Editing an antibody Fv against acyl carrier protein

A serine flanked by an aspartate and a leucine marks this site on the target, acyl carrier protein. In the cell, that serine holds the phosphopantetheine arm that carries growing fatty acids. All structures here are modeled, and every verdict on binding is a computed prediction rather than a measurement.

Target sequence: MSAAEIKDKVYDIIVSKMGVNKDQIKPESKFADDLGADSLDTVELIMELENEFGVQIPDEDAEKIGTVQQAIDYIVNKKVS

Starting design: VH: QVQLVQSGAEVKKPGASVKVSCKASGYTFTDSKIHWVRQAPGQGLEWMGRIEAKNGVTKYAPRLQDRVTMTRDTSTSTVYMELSSLRSEDTAVYYCARGLIGRSSSMDVWGQGTTVTVSS VL: DVVMTQSPLSLPVTLGQPASISCKSSQSFKGLGIESSVNWFQQRPGQSPRRLIYKDSNRASGVPDRFSGSGSGTDFTLKISRVEAEDVGVYYCMQLQPSQATFGQGTRLEIK

Numbering runs sequentially along each chain, not by an antibody scheme. Binder residues are marked heavy-chain or light-chain, and all others belong to the target. Each round edits the running best, initially the starting design, and edits carry forward only where stated.

Round 1. Heavy-chain Lys54 grazes target Gly19, Asn21 and Gln24, while light-chain Gly33 shares a backbone hydrogen bond with target Ile65. Could heavy-chain Lys54→Gln/light-chain Gly33→Met weaken the interaction?

Result: Yes, it likely weakens it greatly. The variant cannot be placed reliably on the target. Glycine may permit a close backbone approach that methionine obstructs, though neither edit is tested alone.

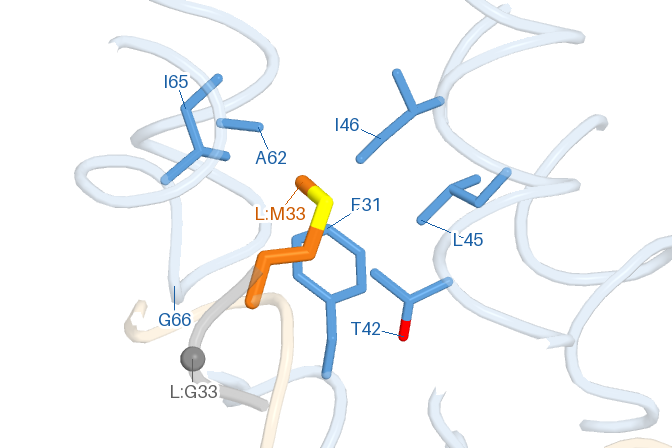
Light-chain Gly33→Met, with the old residue gray, the new one orange and target residues, including Ala62, Ile65 and Gly66, blue. Here and below, any dashes link polar atoms that lie close in one sampled model; the description keeps to bonds found in a majority of the models.

Round 2. Light-chain Ile34 rests against target Ala32, Ala37, Asp38 and Thr42, and light-chain Pro98 against target Val43. Does light-chain Ile34→His/Pro98→Met raise, lower or preserve binding?

Result: It lowers predicted binding sharply. No dependable binding arrangement emerges. A flat, polar histidine may fit poorly where isoleucine sits, and losing proline may loosen CDR-L3.

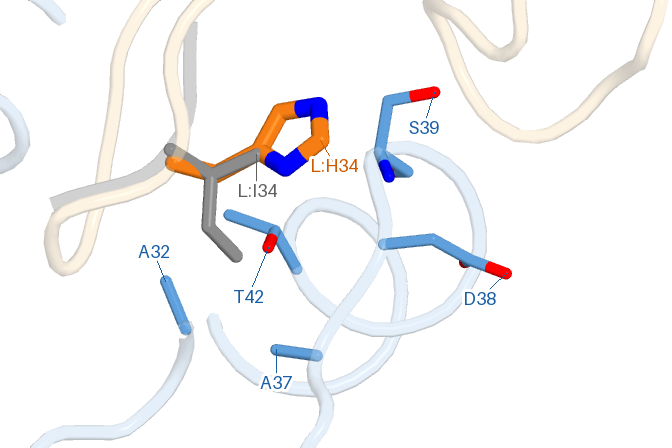
Light-chain Ile34→His with target Ala32, Ala37, Asp38 and Thr42.

Round 3. Light-chain Leu32 nestles among target Phe31, Thr42, Leu45, Ile46 and Ile65, sharing Thr42 with light-chain Ile34. If the light-chain Leu32→Trp/Ile34→Thr variant were made, would it lose grip?

Result: Yes, its grip is expected to loosen. Its placement is uncertain, but tryptophan may overfill this hydrophobic pocket while threonine gives up nonpolar surface beside it.

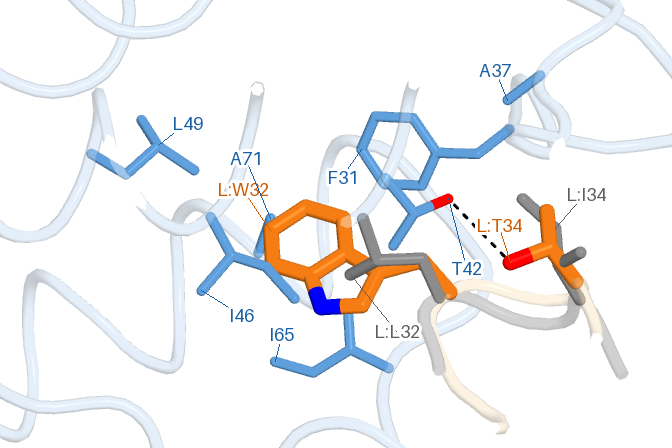
Light-chain Leu32→Trp/Ile34→Thr with target Phe31, Ala37, Thr42, Ile46 and Ile65.

Round 4. Light-chain Ile34 covers the patch around target Ala37, whereas light-chain Glu35 has no lasting partner. True or false: light-chain Ile34→Val/Glu35→Lys would outperform the running best.

Result: False, it is predicted to underperform. There is no trustworthy complex to inspect. Valine may be too short for the patch, or the charge reversal may disturb the loop.

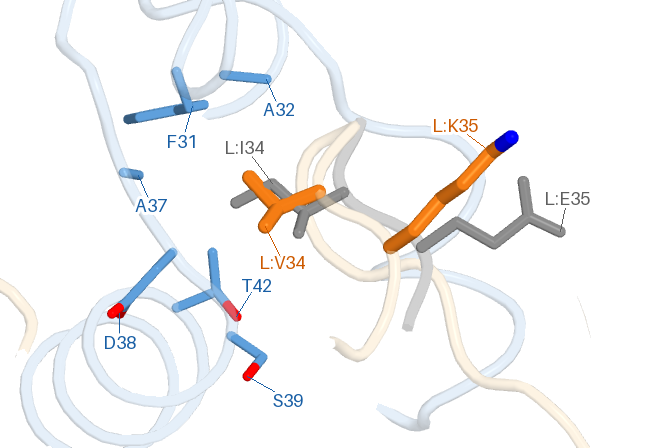
Light-chain Ile34→Val/Glu35→Lys with target Ala32, Ala37, Asp38 and Thr42.

Round 5. Heavy-chain Glu52, in CDR-H2, lies near the similarly charged target Asp41, and heavy-chain Arg103 makes no consistent contact. Is heavy-chain Glu52→His/Arg103→Pro likely to harm binding?

Result: No, it is likely beneficial, and both edits enter the running best. The histidine lies against target Met18 and hydrogen-bonds to its backbone and to Asp41, while the proline only brushes target Asp33. Heavy-chain Lys54 settles onto target Gly19 and Val20, and heavy-chain Ile101 onto target Gly36, although heavy-chain Lys59 loses its packing with target Leu40. Exchanging repulsion for hydrogen bonds is a plausible explanation, but the proline may contribute too.

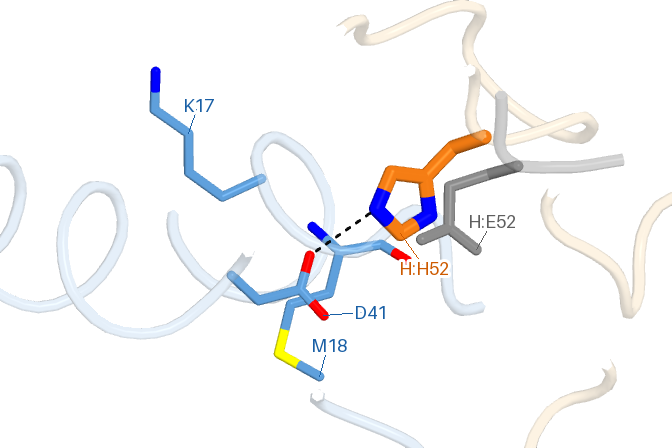
Heavy-chain Glu52→His with target Lys17, Met18 and Asp41.

Round 6. Heavy-chain Arg50 forms salt bridges with target Asp38 and Asp41 and leans on Leu40. Light-chain Gly33 bonds to the backbone of target Ile65. Could heavy-chain Arg50→Tyr/light-chain Gly33→Val weaken the interaction?

Result: Yes, it likely weakens it severely. No convincing complex forms in the model. Tyrosine cannot replace the positive charge, and branched valine may strain the light-chain loop, so either could be responsible.

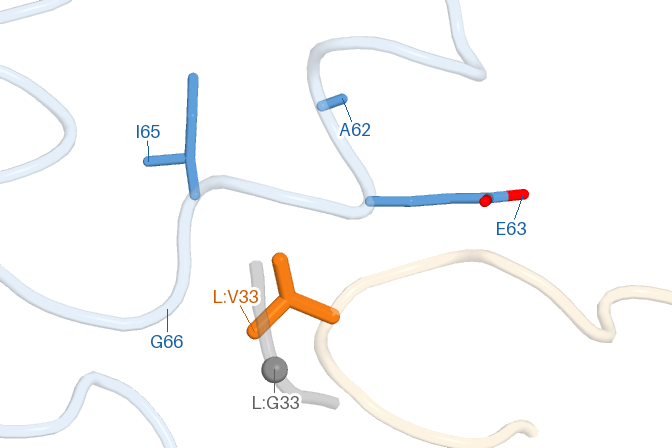
Light-chain Gly33→Val with target Ala62, Glu63, Ile65 and Gly66.

Round 7. In CDR-L3, light-chain Gln97 skims target Ser39 and Leu40, and light-chain Pro98 meets target Val43. Does light-chain Gln97→Val/Pro98→Tyr raise, lower or preserve binding?

Result: It lowers computed binding. Both positions keep their partners, while heavy-chain Lys54 loses target Val20. These contacts do not clearly explain the decline, though proline's rigidity may matter.

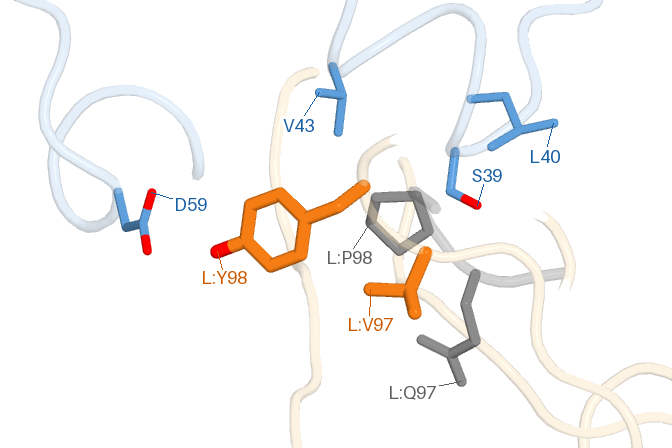
Light-chain Gln97→Val/Pro98→Tyr with target Ser39, Leu40, Val43 and Asp59.

Round 8. Light-chain Gly31 scarcely reaches target Thr42, Ala62 and Glu63, and light-chain Val38 has no regular target contact. If the light-chain Gly31→Leu/Val38→Ala variant were made, would it lose grip?

Result: No, its grip is predicted to tighten, and both edits join the running best. Leucine lies across target Thr42, Ile46 and Asp59, while alanine stays off the interface. Light-chain Phe29 and Lys30 give up target Thr42 and Glu63, respectively. The new packing may outweigh those losses, or alanine may help the loop settle.

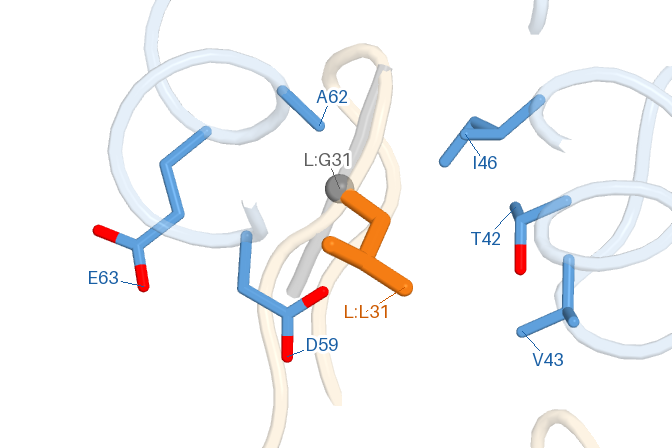
Light-chain Gly31→Leu with target Thr42, Ile46 and Asp59.

Round 9. Heavy-chain Ile101 sits on target Gly36, and light-chain Leu32 fills the pocket beside target Phe31. True or false: heavy-chain Ile101→Val/light-chain Leu32→Phe would outperform the running best.

Result: False, the two are predicted to roughly tie, so the running best stands. Valine keeps target Gly36. Phenylalanine trades target Thr42 for Leu49 and retains the backbone bond to Ala62, while heavy-chain Asn55 slips off target Gly19. The pocket seems to accept either hydrophobic side chain.

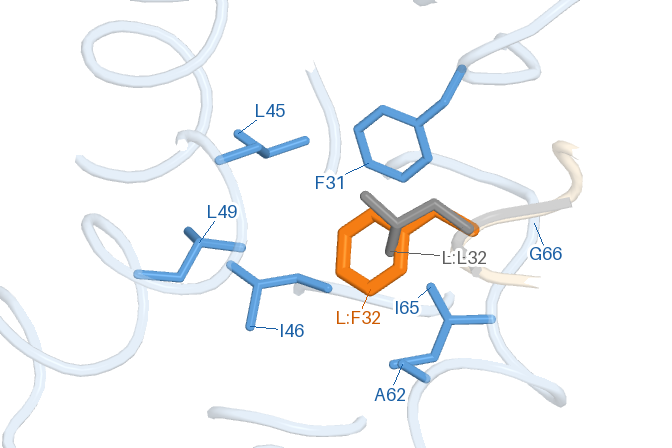
Light-chain Leu32→Phe with target Phe31, Leu45, Ile46, Leu49 and Ile65.

Round 10. Heavy-chain Lys33 and Arg50 both pair with target Asp38 and Asp41, and the lysine also hydrogen-bonds to the backbone of target Gly36. Is heavy-chain Lys33→Pro/Arg50→Ile likely to harm binding?

Result: Yes, it is likely very harmful. The binder sits differently, with proline out of steady contact and isoleucine against target Met47. Removing both positive charges probably releases the anchor on the aspartates.

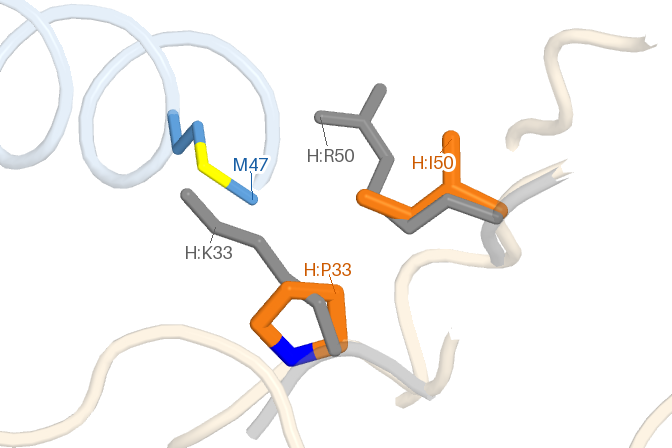
Heavy-chain Lys33→Pro/Arg50→Ile with target Met47, the old binder laid onto the new pose.

Round 11. Light-chain Ile34 now touches target Ala32, Ala37, Asp38, Ser39 and Thr42, and light-chain Ala101 just reaches target Leu40. Could light-chain Ile34→Ser/Ala101→Val weaken the interaction?

Result: Yes, it likely weakens it. The new serine hydrogen-bonds to target Ser39 but loses the packing, and valine adds no contact. Heavy-chain Asn55 leaves target Gly19, and light-chain Leu31 leaves target Thr42. Polar bonds apparently do not repay the lost nonpolar coverage.

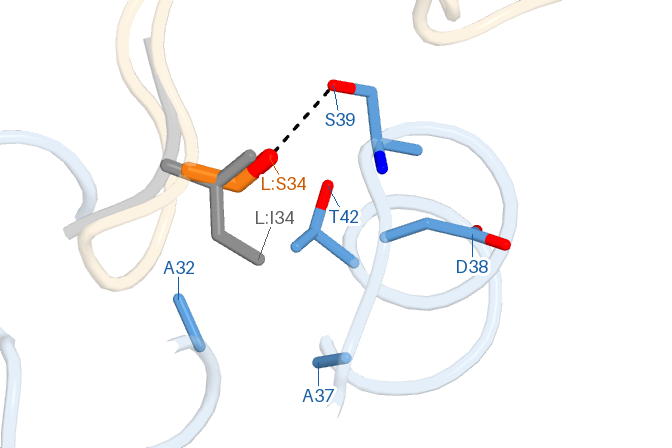
Light-chain Ile34→Ser with target Ala37, Asp38, Ser39 and Thr42.

Round 12. Heavy-chain His52 hydrogen-bonds to target Met18 and Asp41, while light-chain Ala101 lies at the edge of target Leu40. Does heavy-chain His52→Pro/light-chain Ala101→Ile raise, lower or preserve binding?

Result: It lowers modeled binding greatly. Proline merely grazes target Lys17, and isoleucine still only skims target Leu40. The likely cost is the histidine's hydrogen bonds, which proline cannot donate, perhaps compounded by a distorted loop.

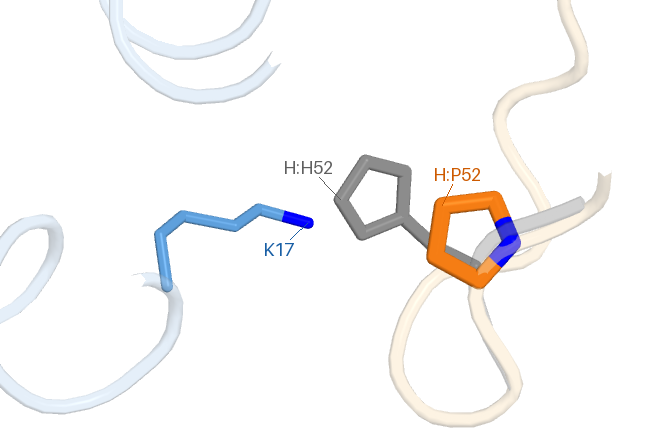
Heavy-chain His52→Pro with target Lys17, the old binder laid onto the new pose.

Round 13. Heavy-chain Lys33 holds target Gly36, Asp38 and Asp41. Heavy-chain Asn55 bonds to the backbone of target Ser16 and rests on Gly19. If the heavy-chain Lys33→His/Asn55→Tyr variant were made, would it lose grip?

Result: Yes, its predicted grip loosens drastically. The model finds no reliable placement. Histidine, shorter and mostly neutral, probably cannot sustain the salt bridges, and tyrosine may crowd the target's loop.

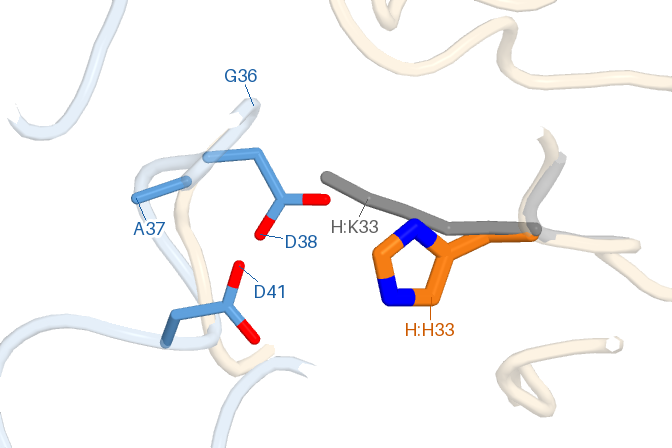
Heavy-chain Lys33→His with target Gly36, Asp38 and Asp41, the variant laid onto the earlier design's pose.

Round 14. Light-chain Leu31 spans target Thr42, Ile46 and Asp59, and light-chain Ala101 brushes target Leu40. True or false: light-chain Leu31→Ser/Ala101→Val would outperform the running best.

Result: False, an approximate tie is expected, and the running best is unchanged. Both new side chains make only faint contact, but light-chain Phe29 and Lys30 regain target Thr42 and Glu63, which may compensate. Leucine therefore looks dispensable. The valine also appears tolerated, pointing to the serine as the trouble in round 11.

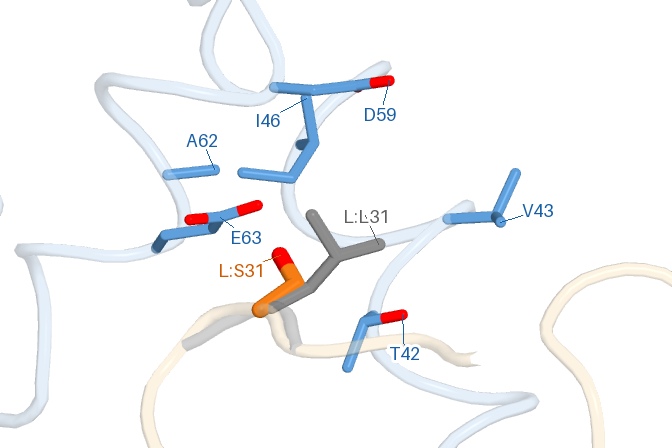
Light-chain Leu31→Ser with target Thr42, Ile46, Ala62 and Glu63.

Round 15. Light-chain Ile34 occupies the patch between target Ala32 and Thr42, and light-chain Lys55 lightly meets target Asp33. Is light-chain Ile34→Trp/Lys55→His likely to harm binding?

Result: Yes, the predicted harm is large. Tryptophan keeps the same partners and adds a hydrogen bond to the backbone of target Ala37, while histidine has no stable contact. However, light-chain Gly33 loses its backbone bond to target Ile65, suggesting that the bulky ring displaces the loop.

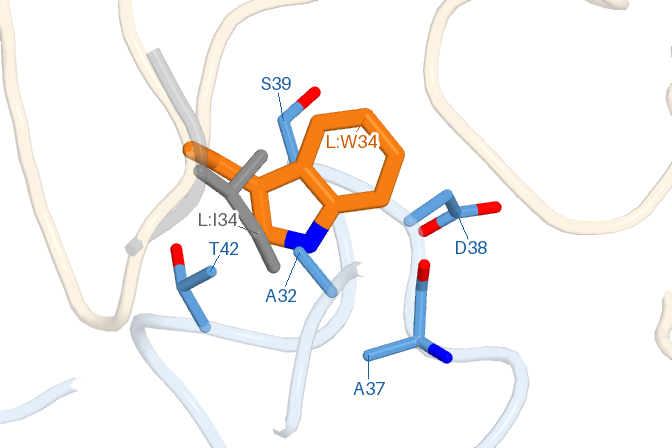
Light-chain Ile34→Trp with target Ala32, Ala37, Asp38 and Thr42.

Round 16. Heavy-chain His52 links target Met18 and Asp41, and light-chain Leu31 covers target Thr42, Ile46 and Asp59. Could heavy-chain His52→Trp/light-chain Leu31→Trp weaken the interaction?

Result: Yes, it likely weakens it. Heavy-chain Trp52 contacts target Met18, Gly19 and Asp41, keeping the Asp41 hydrogen bond but ceding the Met18 bond to heavy-chain Asn55. Light-chain Trp31 adds target Val43 and Ala62. The broader contact does not explain the decline, though the large rings may fit with strain.

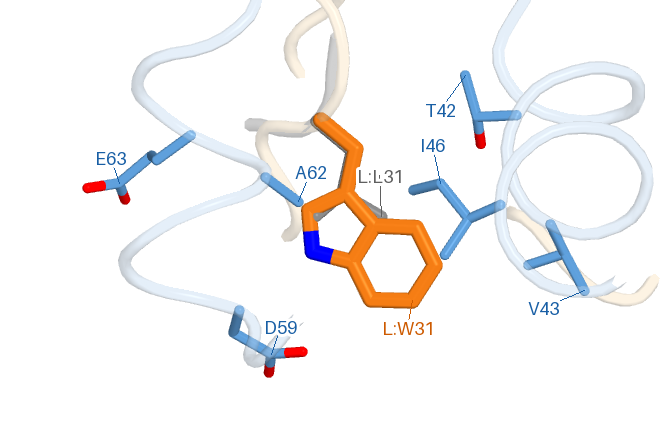
Light-chain Leu31→Trp with target Thr42, Val43, Ile46, Asp59 and Ala62.

Round 17. Heavy-chain His52 bonds to target Met18 and Asp41, whereas light-chain Ala38 has no steady partner. Does heavy-chain His52→Glu/light-chain Ala38→Val, which restores two starting residues, raise, lower or preserve binding?

Result: It lowers predicted binding. Glutamate again faces target Asp41, and the histidine's bonds vanish. Light-chain Leu96 gains target Leu40, but heavy-chain Asn55 loses target Gly19 and light-chain Leu32 loses target Thr42. This supports the charge argument from round 5, although the valine may share responsibility.

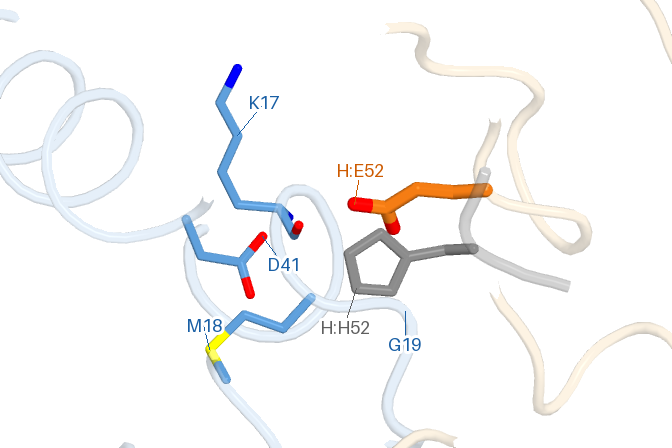
Heavy-chain His52→Glu with target Met18, Gly19 and Asp41.

Round 18. Light-chain Gly33 pairs its backbone with that of target Ile65, and light-chain Pro98 rests on target Val43. If the light-chain Gly33→Tyr/Pro98→Glu variant were made, would it lose grip?

Result: Yes, its grip is expected to loosen greatly. Tyrosine lies along target Glu63 through Gly66, but the backbone bond disappears. Glutamate keeps target Val43, light-chain Gln97 gains a bond to target Ser39, and light-chain Leu31 loses target Thr42. Both the broken backbone pairing and added negative charge near an acidic target may contribute.

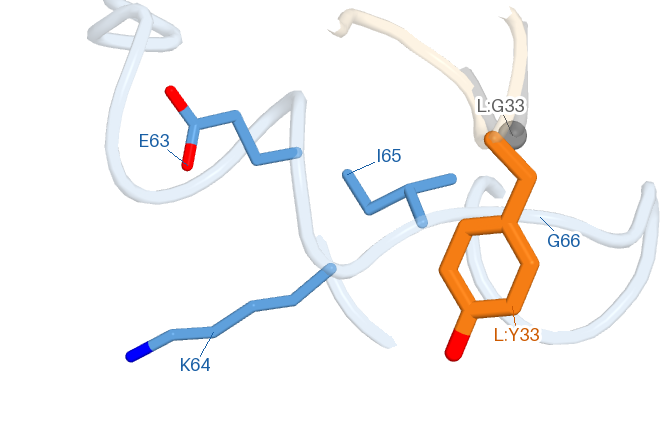
Light-chain Gly33→Tyr with target Glu63, Lys64, Ile65 and Gly66.

The overall best is the round 8 design, carrying heavy-chain Glu52→His/Arg103→Pro and light-chain Gly31→Leu/Val38→Ala. It is predicted to bind far better than the start, with moderate confidence in the modeled interface.

Final design: VH: QVQLVQSGAEVKKPGASVKVSCKASGYTFTDSKIHWVRQAPGQGLEWMGRIHAKNGVTKYAPRLQDRVTMTRDTSTSTVYMELSSLRSEDTAVYYCARGLIGPSSSMDVWGQGTTVTVSS VL: DVVMTQSPLSLPVTLGQPASISCKSSQSFKLLGIESSANWFQQRPGQSPRRLIYKDSNRASGVPDRFSGSGSGTDFTLKISRVEAEDVGVYYCMQLQPSQATFGQGTRLEIK

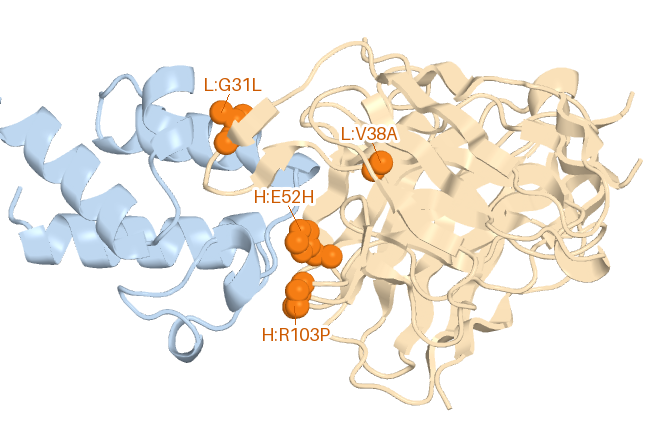
The final complex, with the target pale blue, the binder pale orange and side chains that differ from the start as orange spheres.

On the heavy chain, the predictions favor positive charge facing target Asp38 and Asp41, supplied by heavy-chain Lys33 and Arg50. Beside them, heavy-chain position 52 suits a compact hydrogen-bond donor such as histidine. Variants with glutamate, proline or tryptophan there fare worse.

On the light chain, they favor a closely fitted CDR-L1: leucine or phenylalanine at position 32 for the hydrophobic pocket, glycine at 33 for the backbone bond to target Ile65, and isoleucine at 34 beside target Ser39. Light-chain position 31 accepts leucine or serine, and light-chain Pro98 is best kept against target Val43.

Because every edit comes paired with another, these preferences are inferences. They argue against removing the salt bridges, placing an acid beside target Asp41, shrinking light-chain Ile34 or forcing tryptophan into its loop, even where the larger side chain touches more of the target.